The starting design was a nanobody modelled against an MmcQ/YjbR family DNA-binding protein from Clostridia.

Target sequence: MNRQNVIEYIKGEFGVSEEHLWMSYPDYIVFRNGRNKKWFAVVMDVEKQKLGLNGTDRVDVINLKCDPMFIGSLRLNNGYLPAYHMSKDKWISVLLDGTVPENEIKDLIHFSYELIDKKR

Starting nanobody: QVQLVESGGGSVQAGGSLRLSCAASGVTDSINLMGWFRQAPGKQREFVAAIFVSTGRTYYADSVKGRFTITRDNAKNTMYLQMDSLKPEDTAVYYCNAFAVIAPGYGQQYWGQGTQVTVSS

Predicted complex (target, then binder):
């Protein structure tokens, strides 16, 4: 599942629009729950070295909210990384380069949305 | 609505085995992710294992990797946790958890009531 596919999926599945909140990072996209305006997904292009990956090129990632205990297990697996720019105990970064199966990414997007939809 | 019922808990000597079951009923075709959590007395709840229904891929806490195996029987809508080489540190109430997508853009988490596992040295 790549950057464009995930954006289209989120817009169609949740009926939300992408928001560009940073002038210095025009390709960074935020998705909010339409009811409570809380963020549930952030799509970014990031230099691999800033993610602890080999190489000098950039890769697309999505940050998703996740159960803190589950994050620790996910991060042990290829395609899951400590959250970039967000709380590492509540968010996880997922590579959008095909490493993680498309259906897992979709399931985790729904999980993130449900987590922010609940009153903590 | 999804209801989850755990069973299979009990007492066992260290080095023994137990198999937990979590039977799901209701709108079970919408379940995308299932897992086990546990809570020992006076401690915070901790993640044990998870399975993605669509891919069958499994994830484990480091403390149980290689000893515990999560599986799911789609026909019975039942998830299992095979617990081998049990240690006293595994003593806890074990909770079944499921995440379901009931409609586009609408997901929900469900919890069972828990089943006690006690491991004696």
């Amino acid at each position: 599942m790549n950057r464009q596919n995930v954006i289209e999926y989120i817009k169609g599945e949740f009926g939300v629009s992408e928001e560009h909140l940073w002038m210095s990072y025009p390709d960074y996209i935020v998705f909010r729950n339409g009811r409570n305006k809380k963020w549930f997904a952030v799509v970014m292009d990031v230099e691999k070295q800033k993610l602890g990956l080999n190489g000098t090129d950039r890769v697309d990632v999505i940050n998703l909210k996740c159960d803190p205990m589950f994050i620790g297990s996910l991060r042990l697996n290829n395609g899951y990384l400590p959250a970039y720019h967000m709380s590492k105990d509540k968010w996880i970064s997922v590579l959008l380069d095909g490493t993680v199966p498309e259906n897992e990414i979709k399931d985790l997007i729904h999980f993130s949305y449900e987590l922010i939809d609940k009153k903590r | 609505q999804v209801q989850l019922v755990e069973s299979g808990g009990g007492s066992v000597q260290a080095g023994g085995s137990l198999r937990l079951s979590c039977a799901a009923s209701g709108v079970t075709d919408s379940i995308n992710l299932m897992g086990w959590f546990r809570q020992a007395p006076g401690k915070q709840r901790e993640f044990v294992a998870a399975i993605f229904v669509s891919t069958g891929r499994t994830y484990y806490a480091d403390s149980v990797k290689g000893r515990f195996t999560i599986t799911r029987d789609n026909a019975k809508n039942t998830m299992y946790l095979q617990m081998d080489s049990l240690k006293p540190e595994d003593t806890a109430v074990y909770y079944c958890n499921a995440f379901a997508v009931i409609a586009p853009g609408y997901g929900q988490q469900y919890w069972g009531q828990g089943t006690q596992v006690t491991v004696s040295s």

Numbering runs sequentially along each chain, without an antibody scheme. The nanobody lay across a largely helical surface. Its CDR2 and nearby framework covered the target's Met69 to Asn77 stretch and reached the acidic Glu104 and Asp107, the latter also met by CDR1. CDR3 rested on the target's His110, Phe111 and Glu114 and extended to Glu13. Every structure and binding effect here came from computation, not measurement.

The first mutant carried P104R in CDR3, where the proline only grazed the target's Glu13. It was predicted to boost binding and became the working design. Arg104 packed against Glu13 and formed a salt bridge, so a long, positive side chain probably suited this acidic edge.

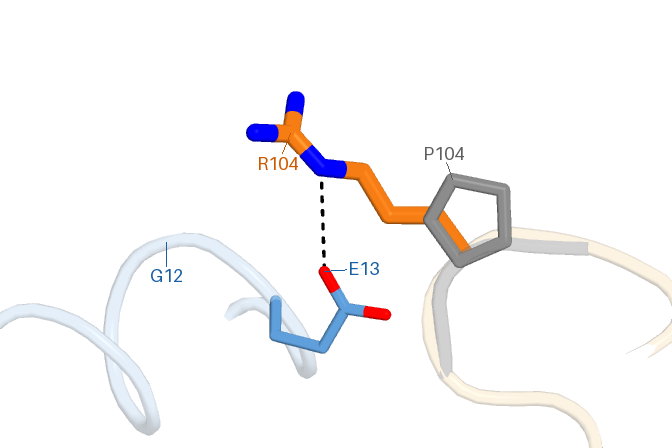
P104R beside the target's Gly12 and Glu13, with the old side chain gray, the new one orange and target residues blue. Dashes in these pictures mark polar contacts in a single prediction; the description keeps to bonds found in a majority of the models.

F52K and T55Y came together in CDR2. Phe52 lay against the target's Phe70, Glu104, Asp107 and Leu108, while Thr55 touched Pro101 and hydrogen-bonded to Glu104. The mutant scored far below the working design and was dropped. It had no reliable pose; losing the aromatic ring or crowding in a tyrosine could each have been responsible.

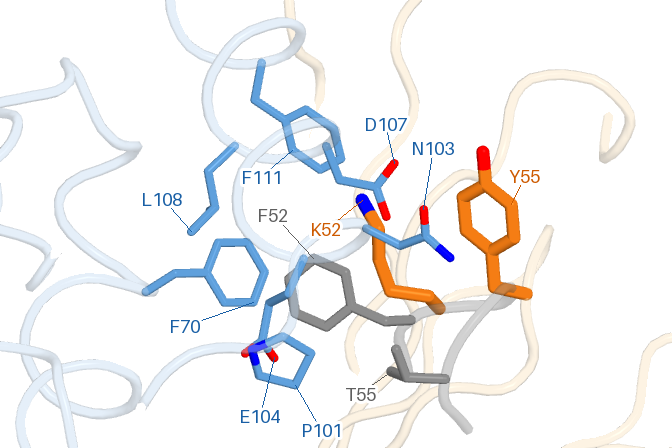
F52K and T55Y with the target's Phe70, Pro101, Glu104, Asp107 and Leu108.

Next, R57P replaced a CDR2 arginine that packed on the target's Pro101 and paired with Glu104, and G107L replaced a CDR3 glycine that brushed Glu114. The pair was predicted to diminish binding sharply and was discarded. No dependable complex emerged. Both substitutions restrict the backbone, which may have distorted either loop.

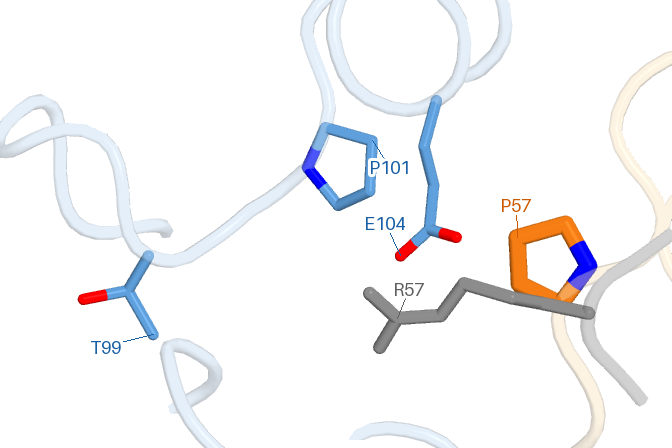
R57P near the target's Thr99, Pro101 and Glu104.

F52G and F99W altered two phenylalanines: Phe52 by the target's Phe70 and Leu108, and Phe99 of CDR3 against His110, Phe111 and Glu114. This mutant underperformed badly in silico and was set aside. Its placement was uncertain, perhaps because glycine left a cavity or tryptophan needed too much room.

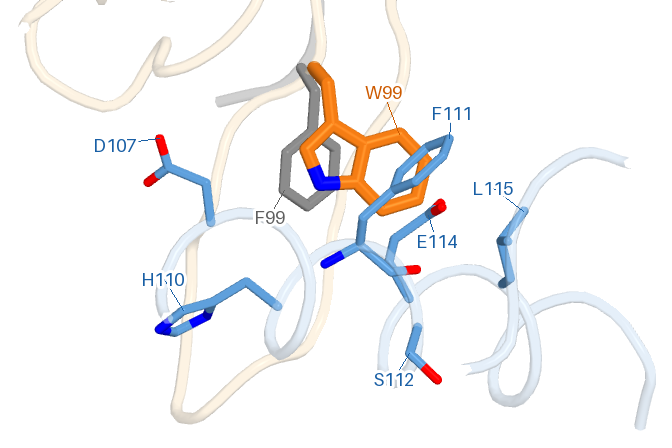
F99W, with the mutant laid onto the earlier design's pose, near the target's His110, Phe111 and Glu114.

N32R changed a CDR1 asparagine hydrogen-bonded to the target's Asp107, and V101L a CDR3 valine resting on His110. Together they were predicted to stabilize the complex, and both were kept. The new side chains packed on the same partners, and the binder's Gly105 gained a backbone hydrogen bond to the target's Glu13. Positive charge near the aspartate or fuller coverage of the histidine may have helped.

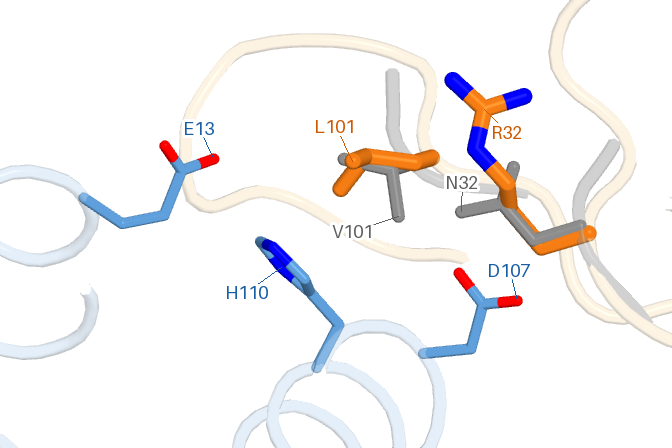
N32R and V101L with the target's Glu13, Asp107 and His110.

Y59T was combined with Y106K. Tyr59 of CDR2 spanned the target's Phe70, Leu74, Asn77, Tyr80 and Glu104, hydrogen-bonding to the last, whereas Tyr106 of CDR3 had no lasting contact. The mutant scored below the working design and was not retained. Thr59 hydrogen-bonded to the target's Ser73 backbone and Asn77, and Lys106 stayed free. The binder's Phe52 shifted from Phe70 and Asp107 toward Leu74, and its Tyr60 lost a backbone bond to Ser73. Small polar contacts apparently could not replace the broad ring.

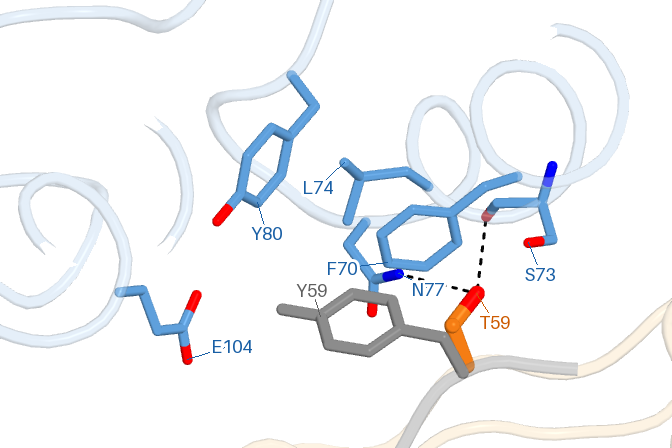
Y59T among the target's Phe70, Ser73, Leu74, Asn77, Tyr80 and Glu104.

In the following mutant, S30N changed a CDR1 serine with no steady partner, and Q109R a CDR3 glutamine lying on the target's Phe111. It outperformed the working design in silico and replaced it. Arg109 still packed on Phe111 and added salt bridges to Asp67 and Glu114. Asn30 made no stable contact, so the arginine was the likelier contributor, though it was not tested alone.

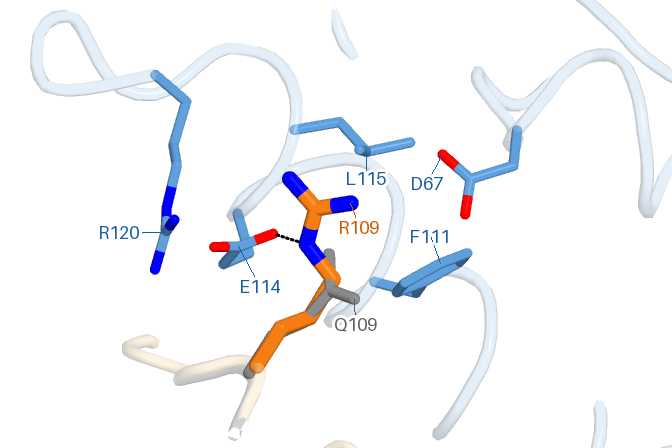
Q109R with the target's Asp67, Phe111 and Glu114.

Y59K and R104I replaced the tyrosine covering the target's Leu74 and its neighbors, and the arginine that by then hydrogen-bonded to the target's Gly12 backbone. They were predicted to destabilize the complex greatly and were abandoned. No pose could be trusted, possibly because both ends of the interface lost contacts at once.

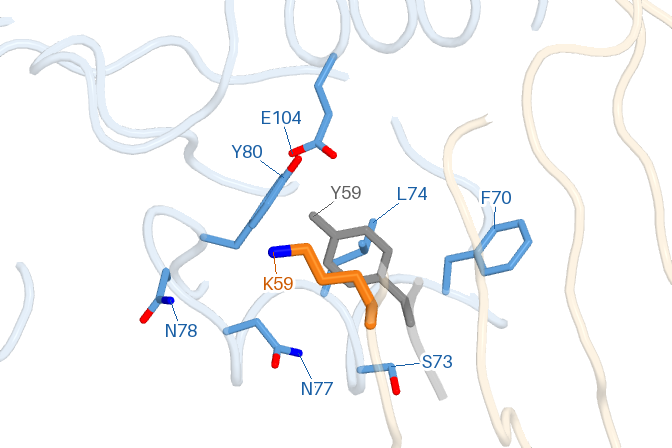
Y59K near the target's Phe70, Leu74, Asn77, Tyr80 and Glu104.

Y59D and R104K started from those same two residues and contacts. This mutant scored far below the working design, which stayed in place. Lys104 preserved the bond to the target's Gly12 and packed on Glu13, but Asp59 reached only Phe70 and Asn77. The binder's Phe52, Arg57 and Tyr60 also lost contacts. Position 59 seemed the likelier cause, since aspartate gave up the ring and put negative charge near the target's Glu104.

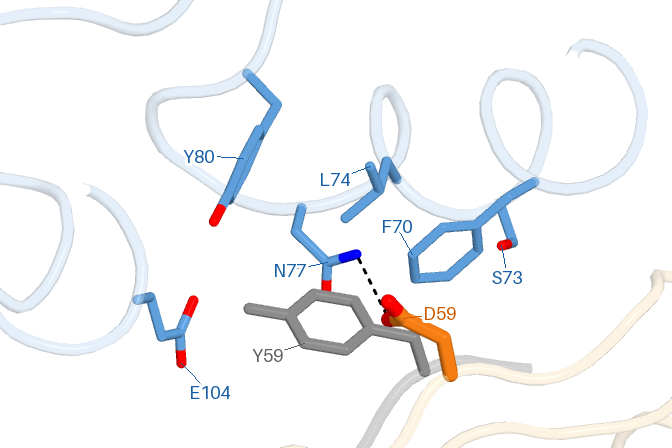
Y59D near the target's Phe70, Asn77 and Glu104.

A50L enlarged a CDR2 alanine touching the target's Phe70, while A103R changed a CDR3 alanine without a regular partner. The combination was predicted to boost binding and was carried forward. Leu50 packed on Phe70 as the binder's Phe52 left it, and the binder's Leu33 gained contact with the target's Asp107. Arg103 remained unpaired. Leucine may have filled the space beside the aromatic ring better.

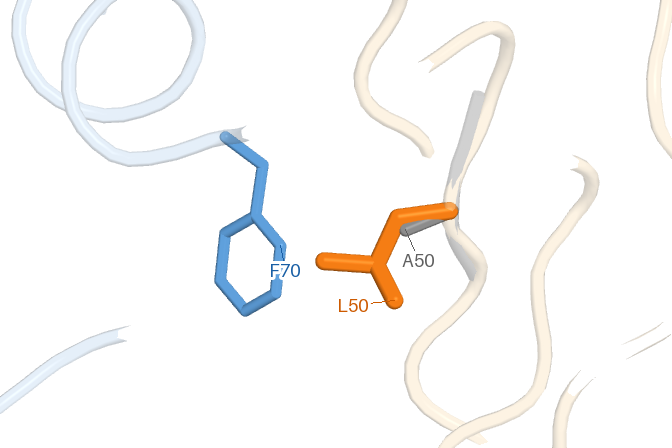
A50L beside the target's Phe70.

Y106S and Q108E both fell in CDR3, where Tyr106 now lay on the target's Tyr113 and Gln108 skimmed Glu114. The mutant scored above the working design and succeeded it. Ser106 had no persistent contact, Glu108 only brushed the target's Glu114 and Lys119, and the binder's Arg109 lost its salt bridge to Glu114. The contacts did not explain the gain.

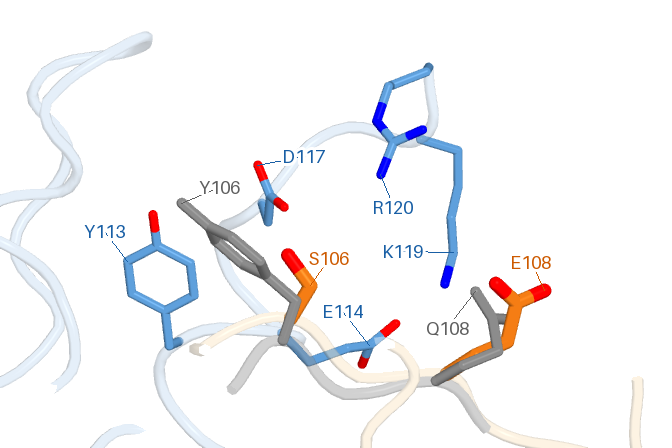
Q108E and Y106S near the target's Tyr113, Glu114 and Lys119.

F52Q was paired with G107K. The phenylalanine packed on the target's Glu104, Asp107 and Leu108, and the glycine lightly touched Glu114. The mutant underperformed severely in silico and was rejected. As with lysine and glycine at position 52, no credible pose remained, suggesting a need for the ring. However, both mutants replacing the binder's Gly107 had also lost their pose.

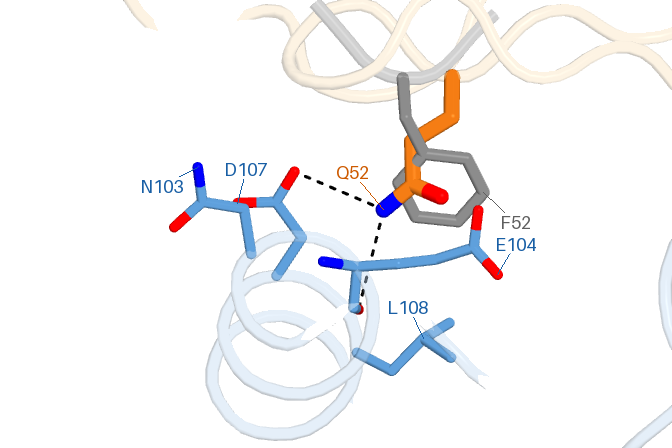
F52Q near the target's Glu104, Asp107 and Leu108.

F99G and L101G removed the CDR3 side chains that covered the target's His110, with Phe99 also reaching Phe111 and Glu114. A large loss of binding was predicted, and neither was kept. The model found no convincing arrangement, plausibly because two glycines stripped away nonpolar surface and loosened the loop.

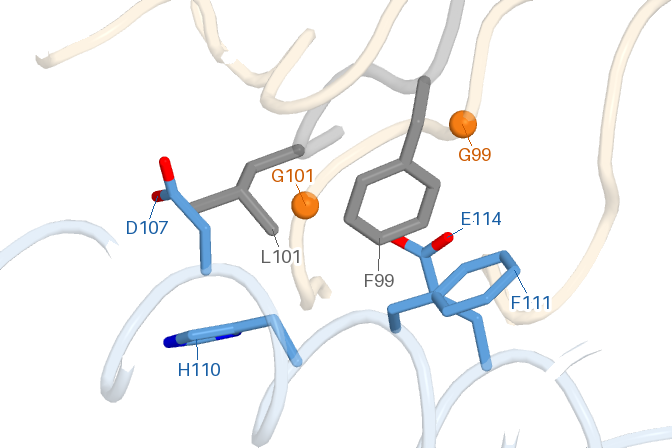
F99G and L101G near the target's His110, Phe111 and Glu114.

R32P replaced an arginine that had come to form a salt bridge with the target's Asp107, and R103M replaced one with no steady contact. The pair was predicted to destabilize the complex strongly and was dropped. The pose became unreliable. Proline would remove the charge pair and constrain CDR1, making it the more obvious suspect.

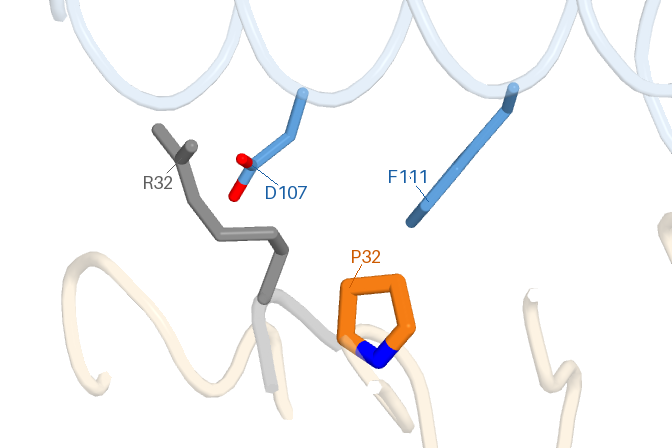
R32P near the target's Asp107 and Phe111.

T55V and G105P followed. Thr55 rested on the target's Pro101, and Gly105 made only glancing contact with Glu13, Phe14, His110 and Tyr113. The mutant outperformed the working design in silico and was adopted. Pro105 packed on Glu13 and Phe14 and made a backbone hydrogen bond to His110, while the binder's Arg104 gained a hydrogen bond to the target's Tyr9. Val55 touched the target only lightly, so a stiffer, better-seated CDR3 tip was the more plausible reason.

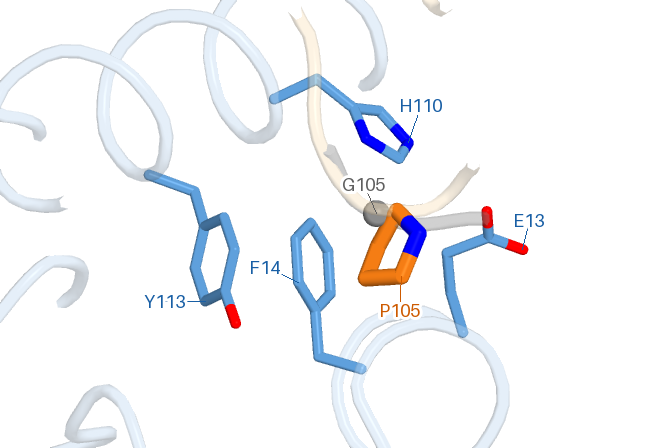
G105P with the target's Glu13, Phe14, His110 and Tyr113.

S54H and R57N changed a serine grazing the target's Asn103 and Asp107, and the arginine that packed on Pro101 and paired with Glu104. The mutant scored about level with the working design and was not taken up. His54 found no steady partner, Asn57 hydrogen-bonded to Glu104, and the binder's Val55 settled against Pro101, Asn103 and Glu104. These contacts may have offset the lost salt bridge.

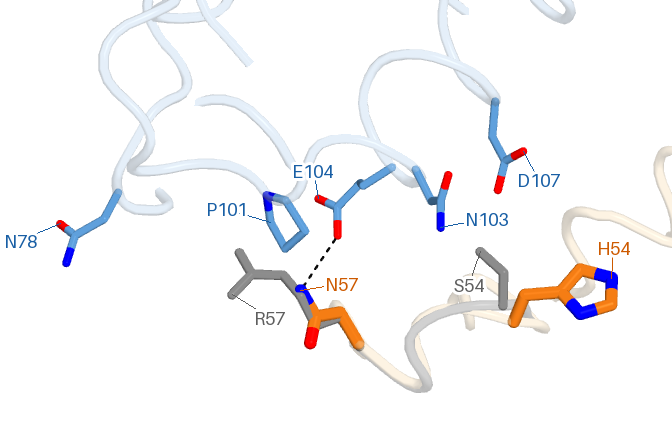
R57N and S54H near the target's Pro101, Asn103, Glu104 and Asp107.

The best design overall was the one reached with T55V and G105P, which also carried S30N, N32R, A50L, V101L, A103R, P104R, Y106S, Q108E and Q109R. It scored far above the start, with a confidently predicted interface.

Final nanobody: QVQLVESGGGSVQAGGSLRLSCAASGVTDNIRLMGWFRQAPGKQREFVALIFVSVGRTYYADSVKGRFTITRDNAKNTMYLQMDSLKPEDTAVYYCNAFALIRRPSGERYWGQGTQVTVSS

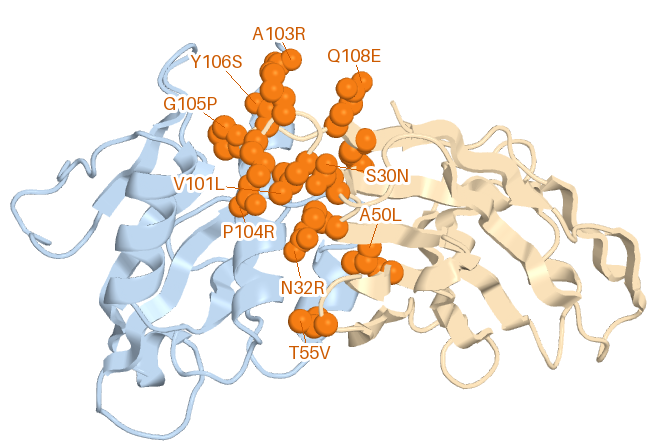
The final complex, with the target pale blue, the binder pale orange and side chains that differ from the start as orange spheres.

For this target, the predictions favored a nonpolar center bordered by positive charge. The center used the binder's Phe52 on the target's Leu108, Tyr59 on Leu74, Tyr80 and Glu104, and Phe99 and Leu101 around His110. The binder's Leu50 and framework residues Phe37, Arg45, Phe47 and Trp111 covered the target's Met69 and Phe70 patch, while Pro105 fitted against Phe14. At the border, arginines at binder positions 32, 104 and 109 met the target's Asp107, Glu13 and Asp67. Position 57 faced Glu104, where a hydrogen-bonding asparagine appeared to serve about as well as arginine.

The predictions disfavored mutants that replaced the aromatics at binder positions 52, 59 or 99, put proline at 32 or 57, or enlarged Gly107. Each such substitution came with a second one, so these warnings remain inferences.